Substitutions in an antibody Fv against a Pseudoalteromonadaceae transcriptional regulator

The target is a transcriptional regulator from Pseudoalteromonadaceae, or possibly one domain of it: MKNNALKKAINIFGDQTSLSKAIGCSQQNISYWLKTGKVAADKVIPLERATGIPRYEFRPDIFPDDNDNNKRAA

The starting Fv, numbered sequentially along each chain: VH: EVQLVQSGAEVKKPGESLKISCQSSGYSFGKFYQGWVRQMPGKGLEWMGIINLYNNETRYSPSFQGQVTISADKSISTAYLQWSSLKASDTAMYYCVRLRITSKGVFALYWGQGTLVTVSS VL: AIQLTQSPSSLSASVGDRVTITCRASQGGDNDPAWYQQKPGKAPKLLIYDDSYRPSGVPSRFSGSGSGTDFTLTISSLQPEDFATYYCQQDESLLATFGGGTKVEIK

Modelled complex:
């Protein structure tokens, strides 16, 4: 499901500008990531810290699901 | 395993202030949202609000905005819920929760044991 | 804000019965609902999340289903320890809402 984590992050902050300010980037960066489906690697941890959404949902190619910071119950 | 331990039961009078606490262990305090849930006697569950433990940003459900203050002190892994002036209608059980947030939703994964607050004259 | 209507508000059933509890959202969302069980005098606990996942220790007789605005919790074979109140929950921009609860009584 592409972009679902980023779309939720935007909804958490209300708009792209508010999210960009919270994670230290431009609104244009966020618009670009929505288009490409790929959040910049160096912004994944800021996104996790700001939103609570686990890093592996933004970039599963970099961060595996069995990360200690995001243990699933089940 | 995450554990949430809440402060003990409180018996108060209207107009008094109160601050109750929720201390977490077993996981990094700064990585999750923590929330508070009210349950009035014989009633259902009500979300009160949440706090981002990393940056202390809060969000309140509309009926609780301006009625309580949610805060945290991550140096001691503790979240707080406080009233400046209690009312009899504040009599309830208060649960702290640790939230898991995913693209699919927000889930109260871990629950504290509850703090019973009784406000009566 | 999203509103969740649970039905029924209470029910009685025999051990072994199949029990279905419904939760209707006032609007469709991009989130799956969660289900919680609360036994008398205890804190609630998470039963079902992320569509149909069960946390460790939740018996397989509990399942969740549904889509859009209509969701169900099913207990396939009711046991005496399932006497509890069940709540559905969904969120909108991290502002969560609970359903009104369904009290399940065992005959």
């Amino acid at each position: 499901m592409k972009n679902n984590a980023l779309k939720k992050a935007i909804n958490i902050f209300g708009d792209q500008t508010s999210l960009s300010k919270a994670i230290g980037c431009s609104q244009q960066n966020i618009s670009y990531w929505l288009k490409t489906g790929k959040v910049a690697a160096d912004k994944v941890i800021p996104l996790e810290r700001a939103t609570g959404i686990p890093r592996y949902e933004f970039r599963p190619d970099i961060f595996p699901d069995d990360n200690d910071n995001n243990k699933r119950a089940a | 395993e995450v554990q949430l331990v809440q402060s003990g039961a409180e018996v108060k009078k209207p107009g008094e202030s109160l601050k109750i606490s929720c201390q977490s262990s077993g996981y990094s305090f700064g990585k999750f949202y923590q929330g508070w849930v009210r349950q009035m006697p014989g009633k259902g569950l009500e979300w009160m609000g949440i706090i981002n433990l990393y940056n202390n940003e809060t969000r309140y459900s509309p009926s609780f905005q301006g009625q309580v203050t949610i805060s945290a002190d991550k140096s001691i892994s503790t979240a707080y819920l406080q009233w400046s002036s209690l009312k009899a209608s504040d009599t309830a059980m208060y649960y702290c929760v640790r939230l898991r947030i995913t693209s699919k939703g927000v889930f109260a994964l871990y629950w504290g044991q509850g703090t019973l607050v009784t406000v009566s004259s | 804000a999203i509103q969740l209507t649970q039905s029924p508000s209470s029910l009685s059933a025999s051990v072994g019965d199949r029990v279905t509890i419904t939760c209707r959202a006032s609007q469709g969302g991009d989130n799956d609902p969660a289900w919680y069980q609360q036994k008398p005098g205890k804190a609630p606990k998470l039963l079902i999340y992320d569509d149909s996942y069960r946390p460790s220790g939740v018996p397989s007789r509990f399942s969740g289903s549904g889509s859009g605005t209509d969701f169900t919790l099913t207990i396939s074979s009711l046991q005496p320890e399932d006497f509890a109140t069940y709540y559905c929950q969904q969120d909108e921009s991290l502002l969560a809402t609970f359903g009104g609860g369904t009290k399940v009584e065992i005959k």

The structures, and whether each change helps or hurts binding, are computed predictions that no measurement has confirmed.

The first mutant is VH Y27N+F32Q+E57I. VH Y27 and F32 have no steady contact with the target, and VH E57 only grazes target F13. Predicted affinity falls, and the starting design remains the current lead. The mutant cannot be placed reliably, but the two lost aromatics may have been supporting CDR-H1.

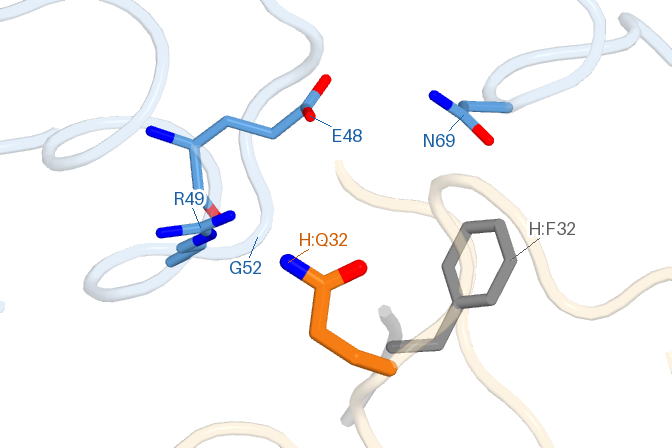
VH F32Q overlaid on the earlier pose near target E48, R49, G52 and N69, with the old side chain gray, the new one orange and the target blue. These views use one predicted model apiece and draw its polar contacts as dashes; only those that persist from model to model count as bonds in the text.

Next is VH Y33W+I101V. In CDR-H1, Y33 hydrogen-bonds to the backbone of target A50 and rests against target T51 and G52, while I101 in CDR-H3 also lies on G52. The modelled interaction gets much stronger, and this becomes the current lead. The pose shifts: VH W33 bonds to the target T51 backbone, VH V101 covers target G52 and I53, and VL S93 gains a bond to the target N11 backbone. A larger ring and a shorter aliphatic side chain may fit this surface better together, though their contributions cannot be separated.

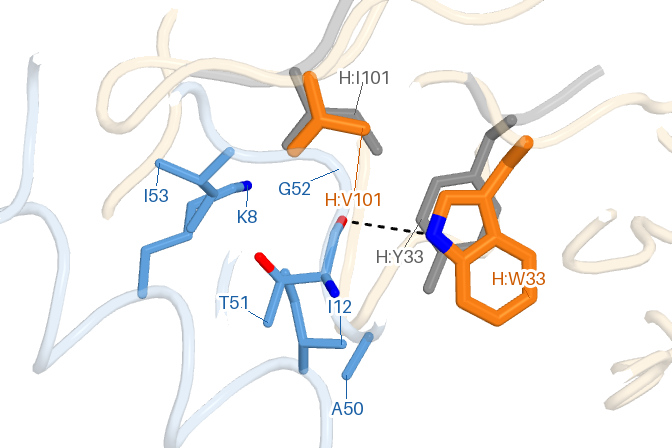
VH Y33W and I101V with target K8, I12 and A50 to I53.

VH S28A+VL S93T changes a serine that brushes target A73 and the one bonded to target N11. Predicted affinity is essentially unchanged, so the lead stays. VH A28 makes no lasting contact and VL T93 only skims target N11 and I12, suggesting that the hydrogen bond is worth little.

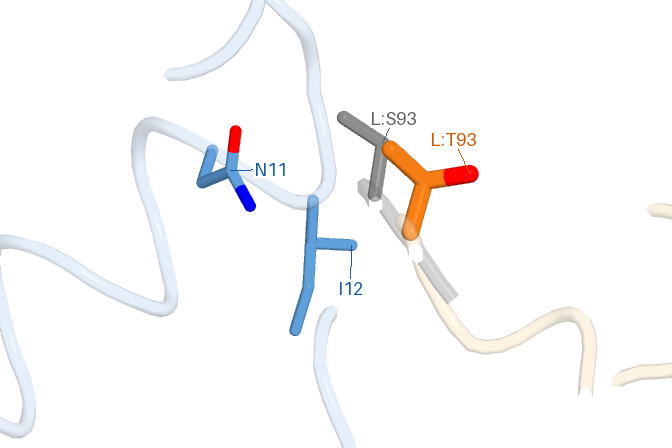
VL S93T beside target N11 and I12.

VH Y54W+R59M+VL D91Y alters three contacts. VH Y54 lies against target R49, VH R59 both packs against target I12 and bonds to its backbone, and VL D91 forms a salt bridge with target K8. The predicted effect is strongly negative. VH W54 keeps its contact, but VH M59 hardly reaches target I12 and VL Y91 disengages. New backbone bonds from VH T102 and G105 to target K8 apparently cannot make up for the lost polar anchors.

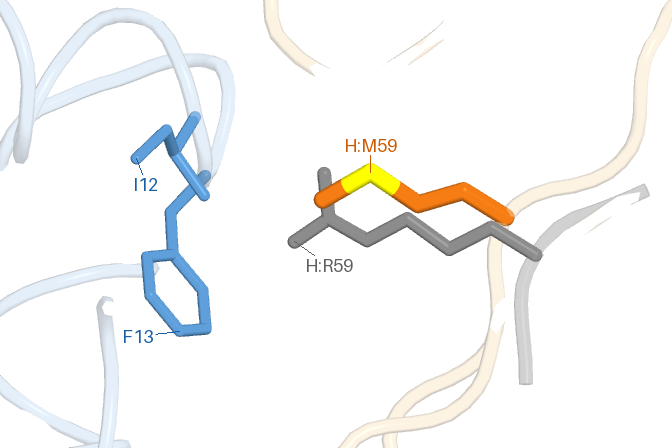
VH R59M beside target I12 and F13.

In VH Y110A+VL L94F, the tyrosine has no steady target contact and the CDR-L3 leucine sits against target I12. The pair is computed to be very unfavorable, and no reliable pose emerges. Phenylalanine may crowd target I12, or alanine may remove support from the base of CDR-H3.

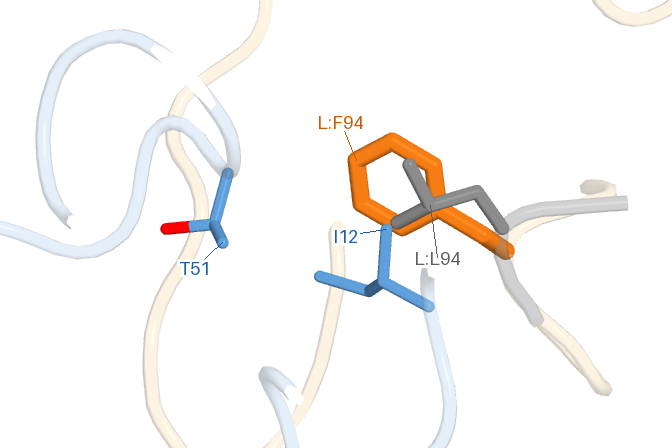
VL L94F with target I12 and T51.

VH T102V+VL D91W replaces a CDR-H3 threonine lightly touching target K8, I53, P54 and E57, along with the aspartate paired with K8. Predicted affinity falls sharply. The binding mode is uncertain, but tryptophan cannot form the salt bridge, which makes it the likelier culprit.

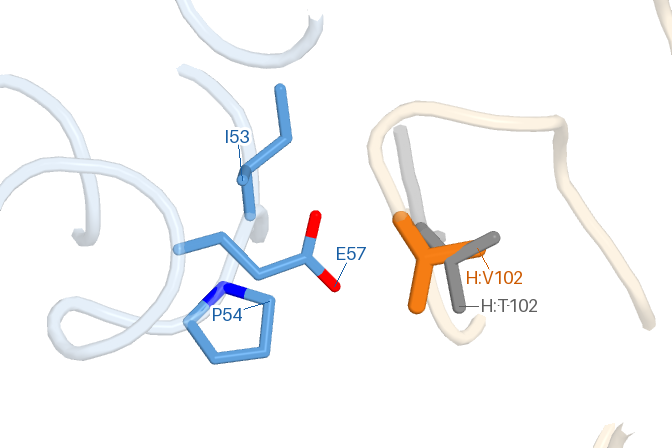
VH T102V near target I53, P54 and E57.

VH Y54D+E57F changes two CDR-H2 residues, one lying against target R49 and the other just reaching target F13. The modelled interaction gets far weaker. With no dependable pose, the contacts do not say which substitution is responsible.

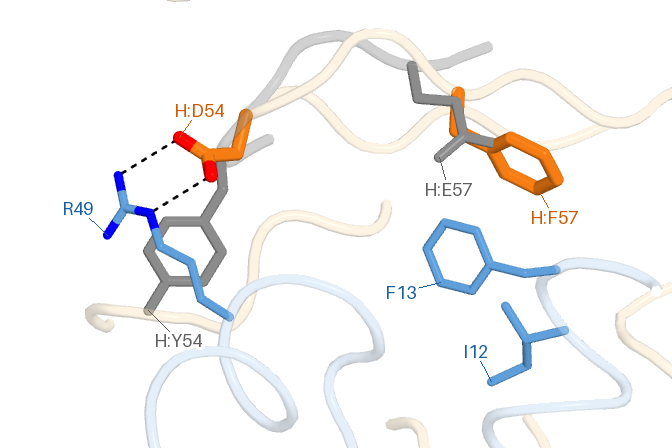
VH Y54D and E57F with target I12, F13 and R49.

VH L109I+VL N31L combines a position without steady target contact and a CDR-L1 asparagine hydrogen-bonded to target K8. The predicted effect is neutral, and the lead is kept. VH I109 stays out of contact and VL L31 merely grazes the lysine. This bond seems dispensable, perhaps because VL D91 already supplies a partner.

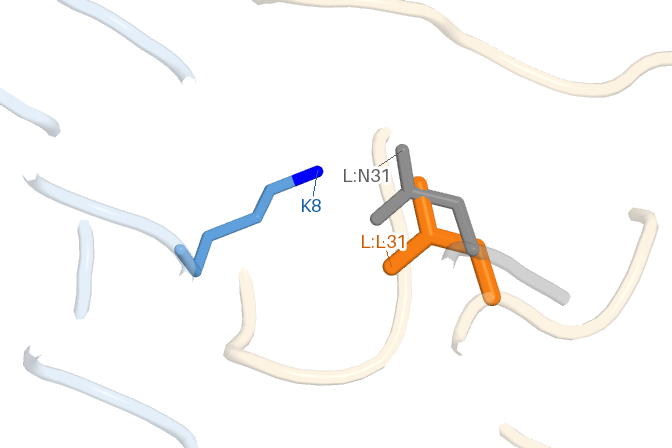
VL N31L beside target K8.

In VH K31R+T102G, the lysine bonds to the backbone of target N69 while sitting near the like-charged target R55, and the threonine makes the light contacts already described. Predicted affinity falls. VH R31 holds no steady contact, and VH G102 skims only target K8 and E57. Keeping the positive charge while losing the bond may cost something, as may the flexibility of glycine.

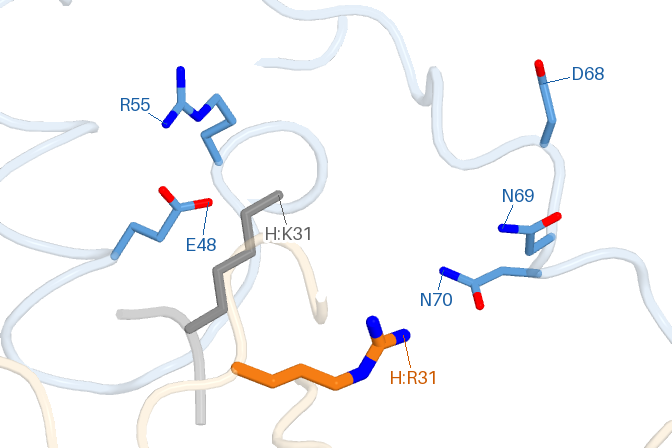
VH K31R near target E48, R55 and D68 to N70.

VH V101F+S103H changes two CDR-H3 residues. V101 covers target G52 and I53, while S103 nestles against target N4 and A5 and bonds to target E57 through both backbone and side chain. The result is computed to be highly unfavorable, with no convincing placement. These close-fitting sites probably lack room for one or both rings.

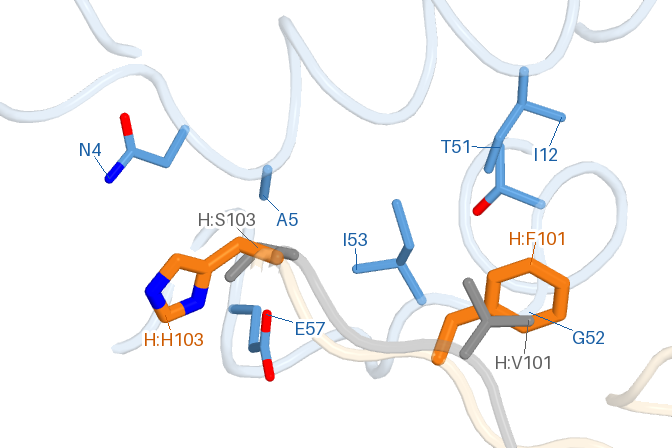
VH V101F and S103H with target N4, A5, I12, T51 to I53 and E57.

VH K31M+Y54D revisits the lysine near target R55 and N69 and the tyrosine on target R49. The modelled interaction is about as strong as before, so neither substitution is carried forward. In a shifted pose, VH M31 is out of contact and VH D54 forms a salt bridge with target R49. Aspartate is therefore tolerable here, which points to VH E57F as the trouble in the earlier pairing.

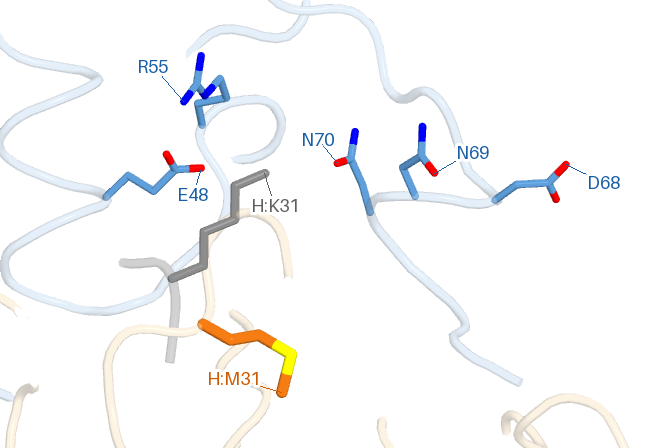
VH K31M near target E48, R55 and D68 to N70.

VH Y54D+VL D91S again replaces the tyrosine on target R49, now with the aspartate that holds target K8. Predicted affinity drops steeply. The pose moves and VH D54 again pairs with target R49, but VL S91 loses the lysine. Since VH Y54D was tolerated with another partner, the missing VL salt bridge is the likely cause.

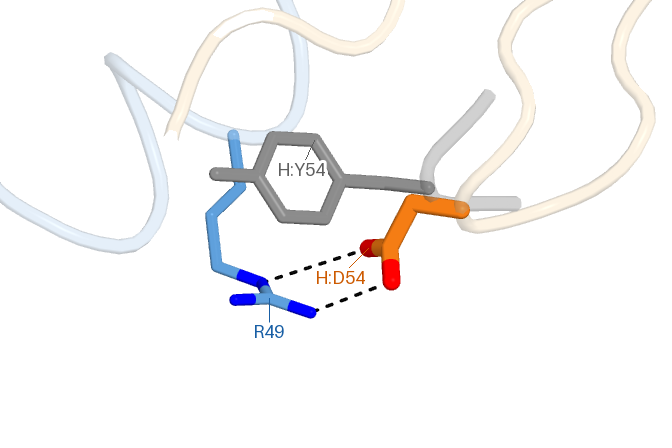
VH Y54D beside target R49.

VH R59L+Y110D replaces the arginine on target I12 and a tyrosine with no steady contact. The predicted effect is large and negative. The Fv shifts, and although VH W33 gains packing against target T51, neither new residue engages. Leucine, like methionine, cannot donate a side-chain hydrogen bond to the target backbone, though losing VH Y110 may also matter.

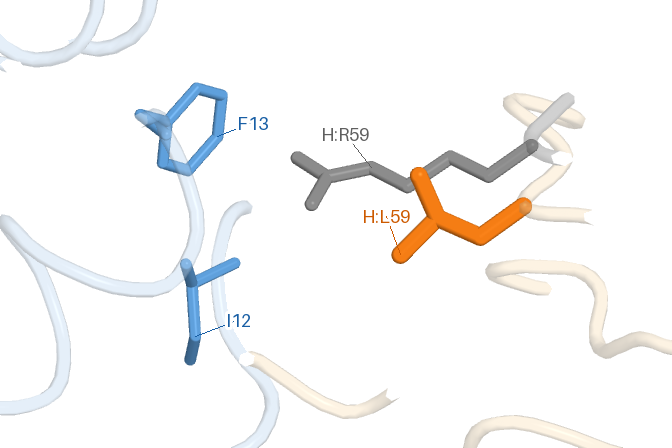
VH R59L with target I12 and F13.

In VH N52D+R100Y, the asparagine bonds to the backbone of target R49 and A50. The arginine, bonded to target Y56 at the start, has no steady contact in the current lead. The modelled interaction weakens greatly, and the pose is unresolved. Aspartate lacks the amide donor, so it would plausibly suit backbone carbonyls poorly.

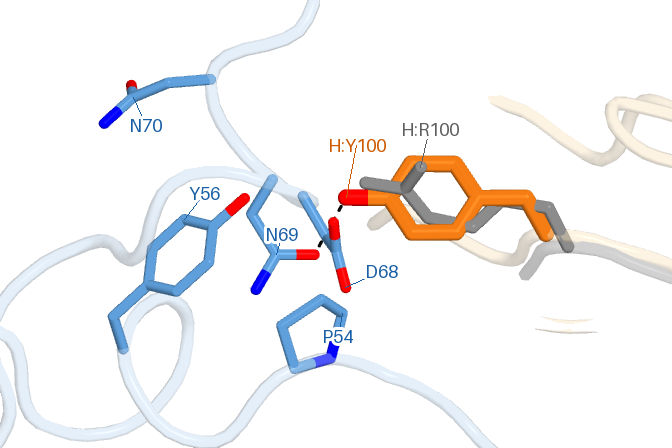
VH R100Y near target P54, Y56 and D68 to N70.

VH Y27F+S28V+Y54K changes a non-contacting tyrosine, the serine brushing target A73 and the tyrosine on target R49. This is computed to be strongly unfavorable. VH F27 and V28 make no steady contact, and VH K54 scarcely reaches target R49. The pose shifts, breaking the bonds from VH N52 to target R49 and VL S93 to target N11. Repulsion between lysine and arginine is a reasonable explanation.

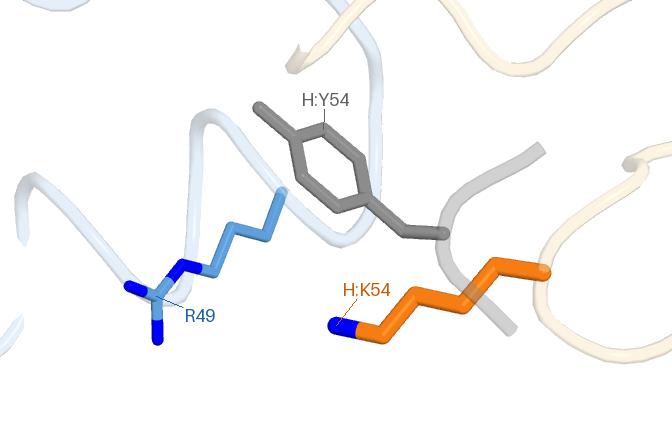
VH Y54K beside target R49.

VH G30T+T102R+VL S93A replaces a glycine without steady contact, the threonine that grazes target E57 and its neighbours, and the serine bonded to target N11. Predicted affinity rises, and all three enter the current lead. The pose adjusts and VH R102 forms a salt bridge with target E57, while VH T30 stays out of contact and VL A93 only brushes target N11 and I12. The charge pair may explain the gain, but it is not tested alone.

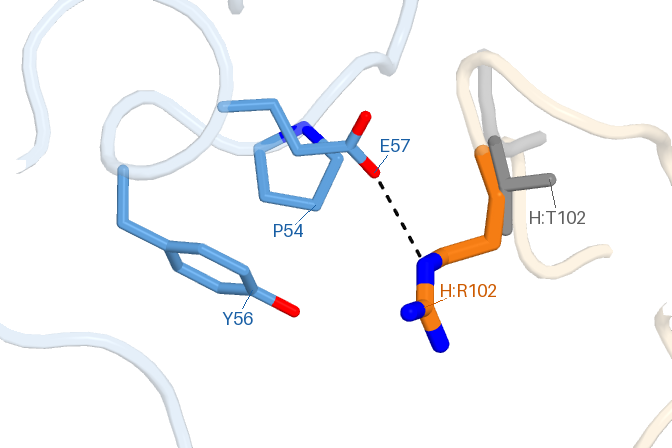
VH T102R with target P54, Y56 and E57.

In VH F32P+N52H, the phenylalanine has no steady contact and the asparagine bonds to the backbone of target R49 and A50. The predicted effect is positive, making this the current lead. VH H52 keeps the bond to R49, and CDR-H1 now engages, with VH F29, T30 and P32 against target R49, E48 and G52 respectively. VH Y54 leaves target R49, and VH R102 trades its salt bridge for packing on target P54. Proline may reshape the loop enough to outweigh those losses.

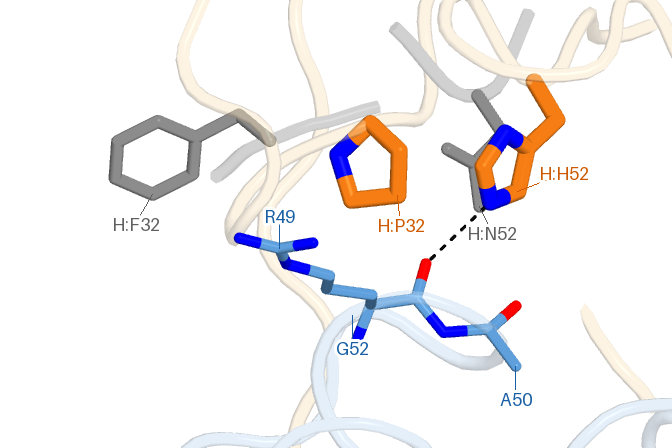
VH F32P and N52H with target R49, A50 and G52.

VH S103K+VL D91S replaces the serine fitted against target N4, A5 and E57 and the aspartate paired with target K8. Predicted affinity falls a long way, and no trustworthy pose is found. Lysine may be too long for the serine's site, but VL D91S alone could account for the loss.

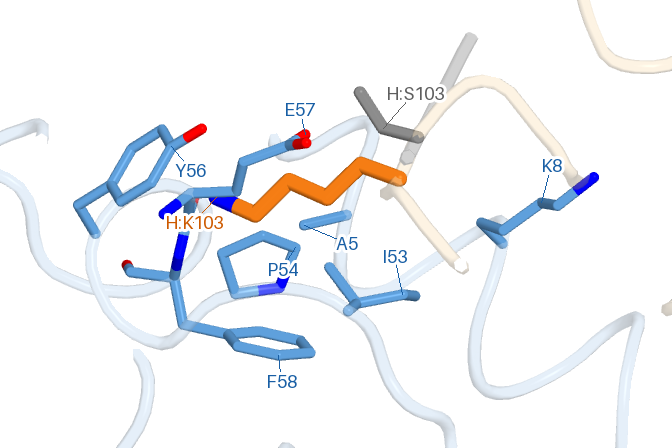
VH S103K overlaid on the lead's pose near target A5, K8, I53, P54 and Y56 to F58.

The best design overall carries VH G30T+F32P+Y33W+N52H+I101V+T102R and VL S93A. It has a confidently modelled interface and much higher predicted affinity than the start.

Its sequence is: VH: EVQLVQSGAEVKKPGESLKISCQSSGYSFTKPWQGWVRQMPGKGLEWMGIIHLYNNETRYSPSFQGQVTISADKSISTAYLQWSSLKASDTAMYYCVRLRVRSKGVFALYWGQGTLVTVSS VL: AIQLTQSPSSLSASVGDRVTITCRASQGGDNDPAWYQQKPGKAPKLLIYDDSYRPSGVPSRFSGSGSGTDFTLTISSLQPEDFATYYCQQDEALLATFGGGTKVEIK

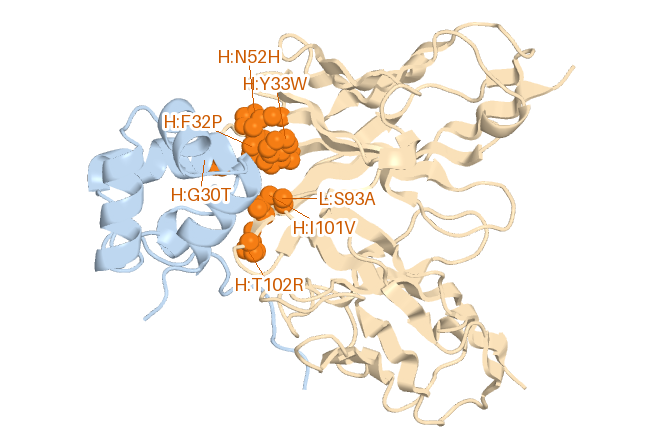
The final complex, with the target pale blue, the Fv pale orange and side chains that differ from the start as orange spheres.

The predictions favor an Fv that follows target E48 to P54 closely, with VH W33 and a donor such as VH H52 bonding to the backbone, and VH F29, T30, P32, V101 and R102 providing the packing. Target K8 appears to need the aspartate at VL 91, since every mutant replacing it is computed to be much worse. Target I12 is served by arginine at VH 59 and leucine at VL 94, and the site at target N4, A5 and E57 by a small hydrogen-bonding serine at VH 103. VL Y49, Y53 and R54 add contacts with target N70, R72 and A73.

The models argue against aromatic bulk at VH 57, 101 or 103 and VL 94, a hydrophobic residue at VH 59, aspartate at VH 52 and a positive charge facing target R49. The side-chain hydrogen bonds from VL 31 and 93 look expendable. Because substitutions always came in groups, each of these single-position preferences remains an inference.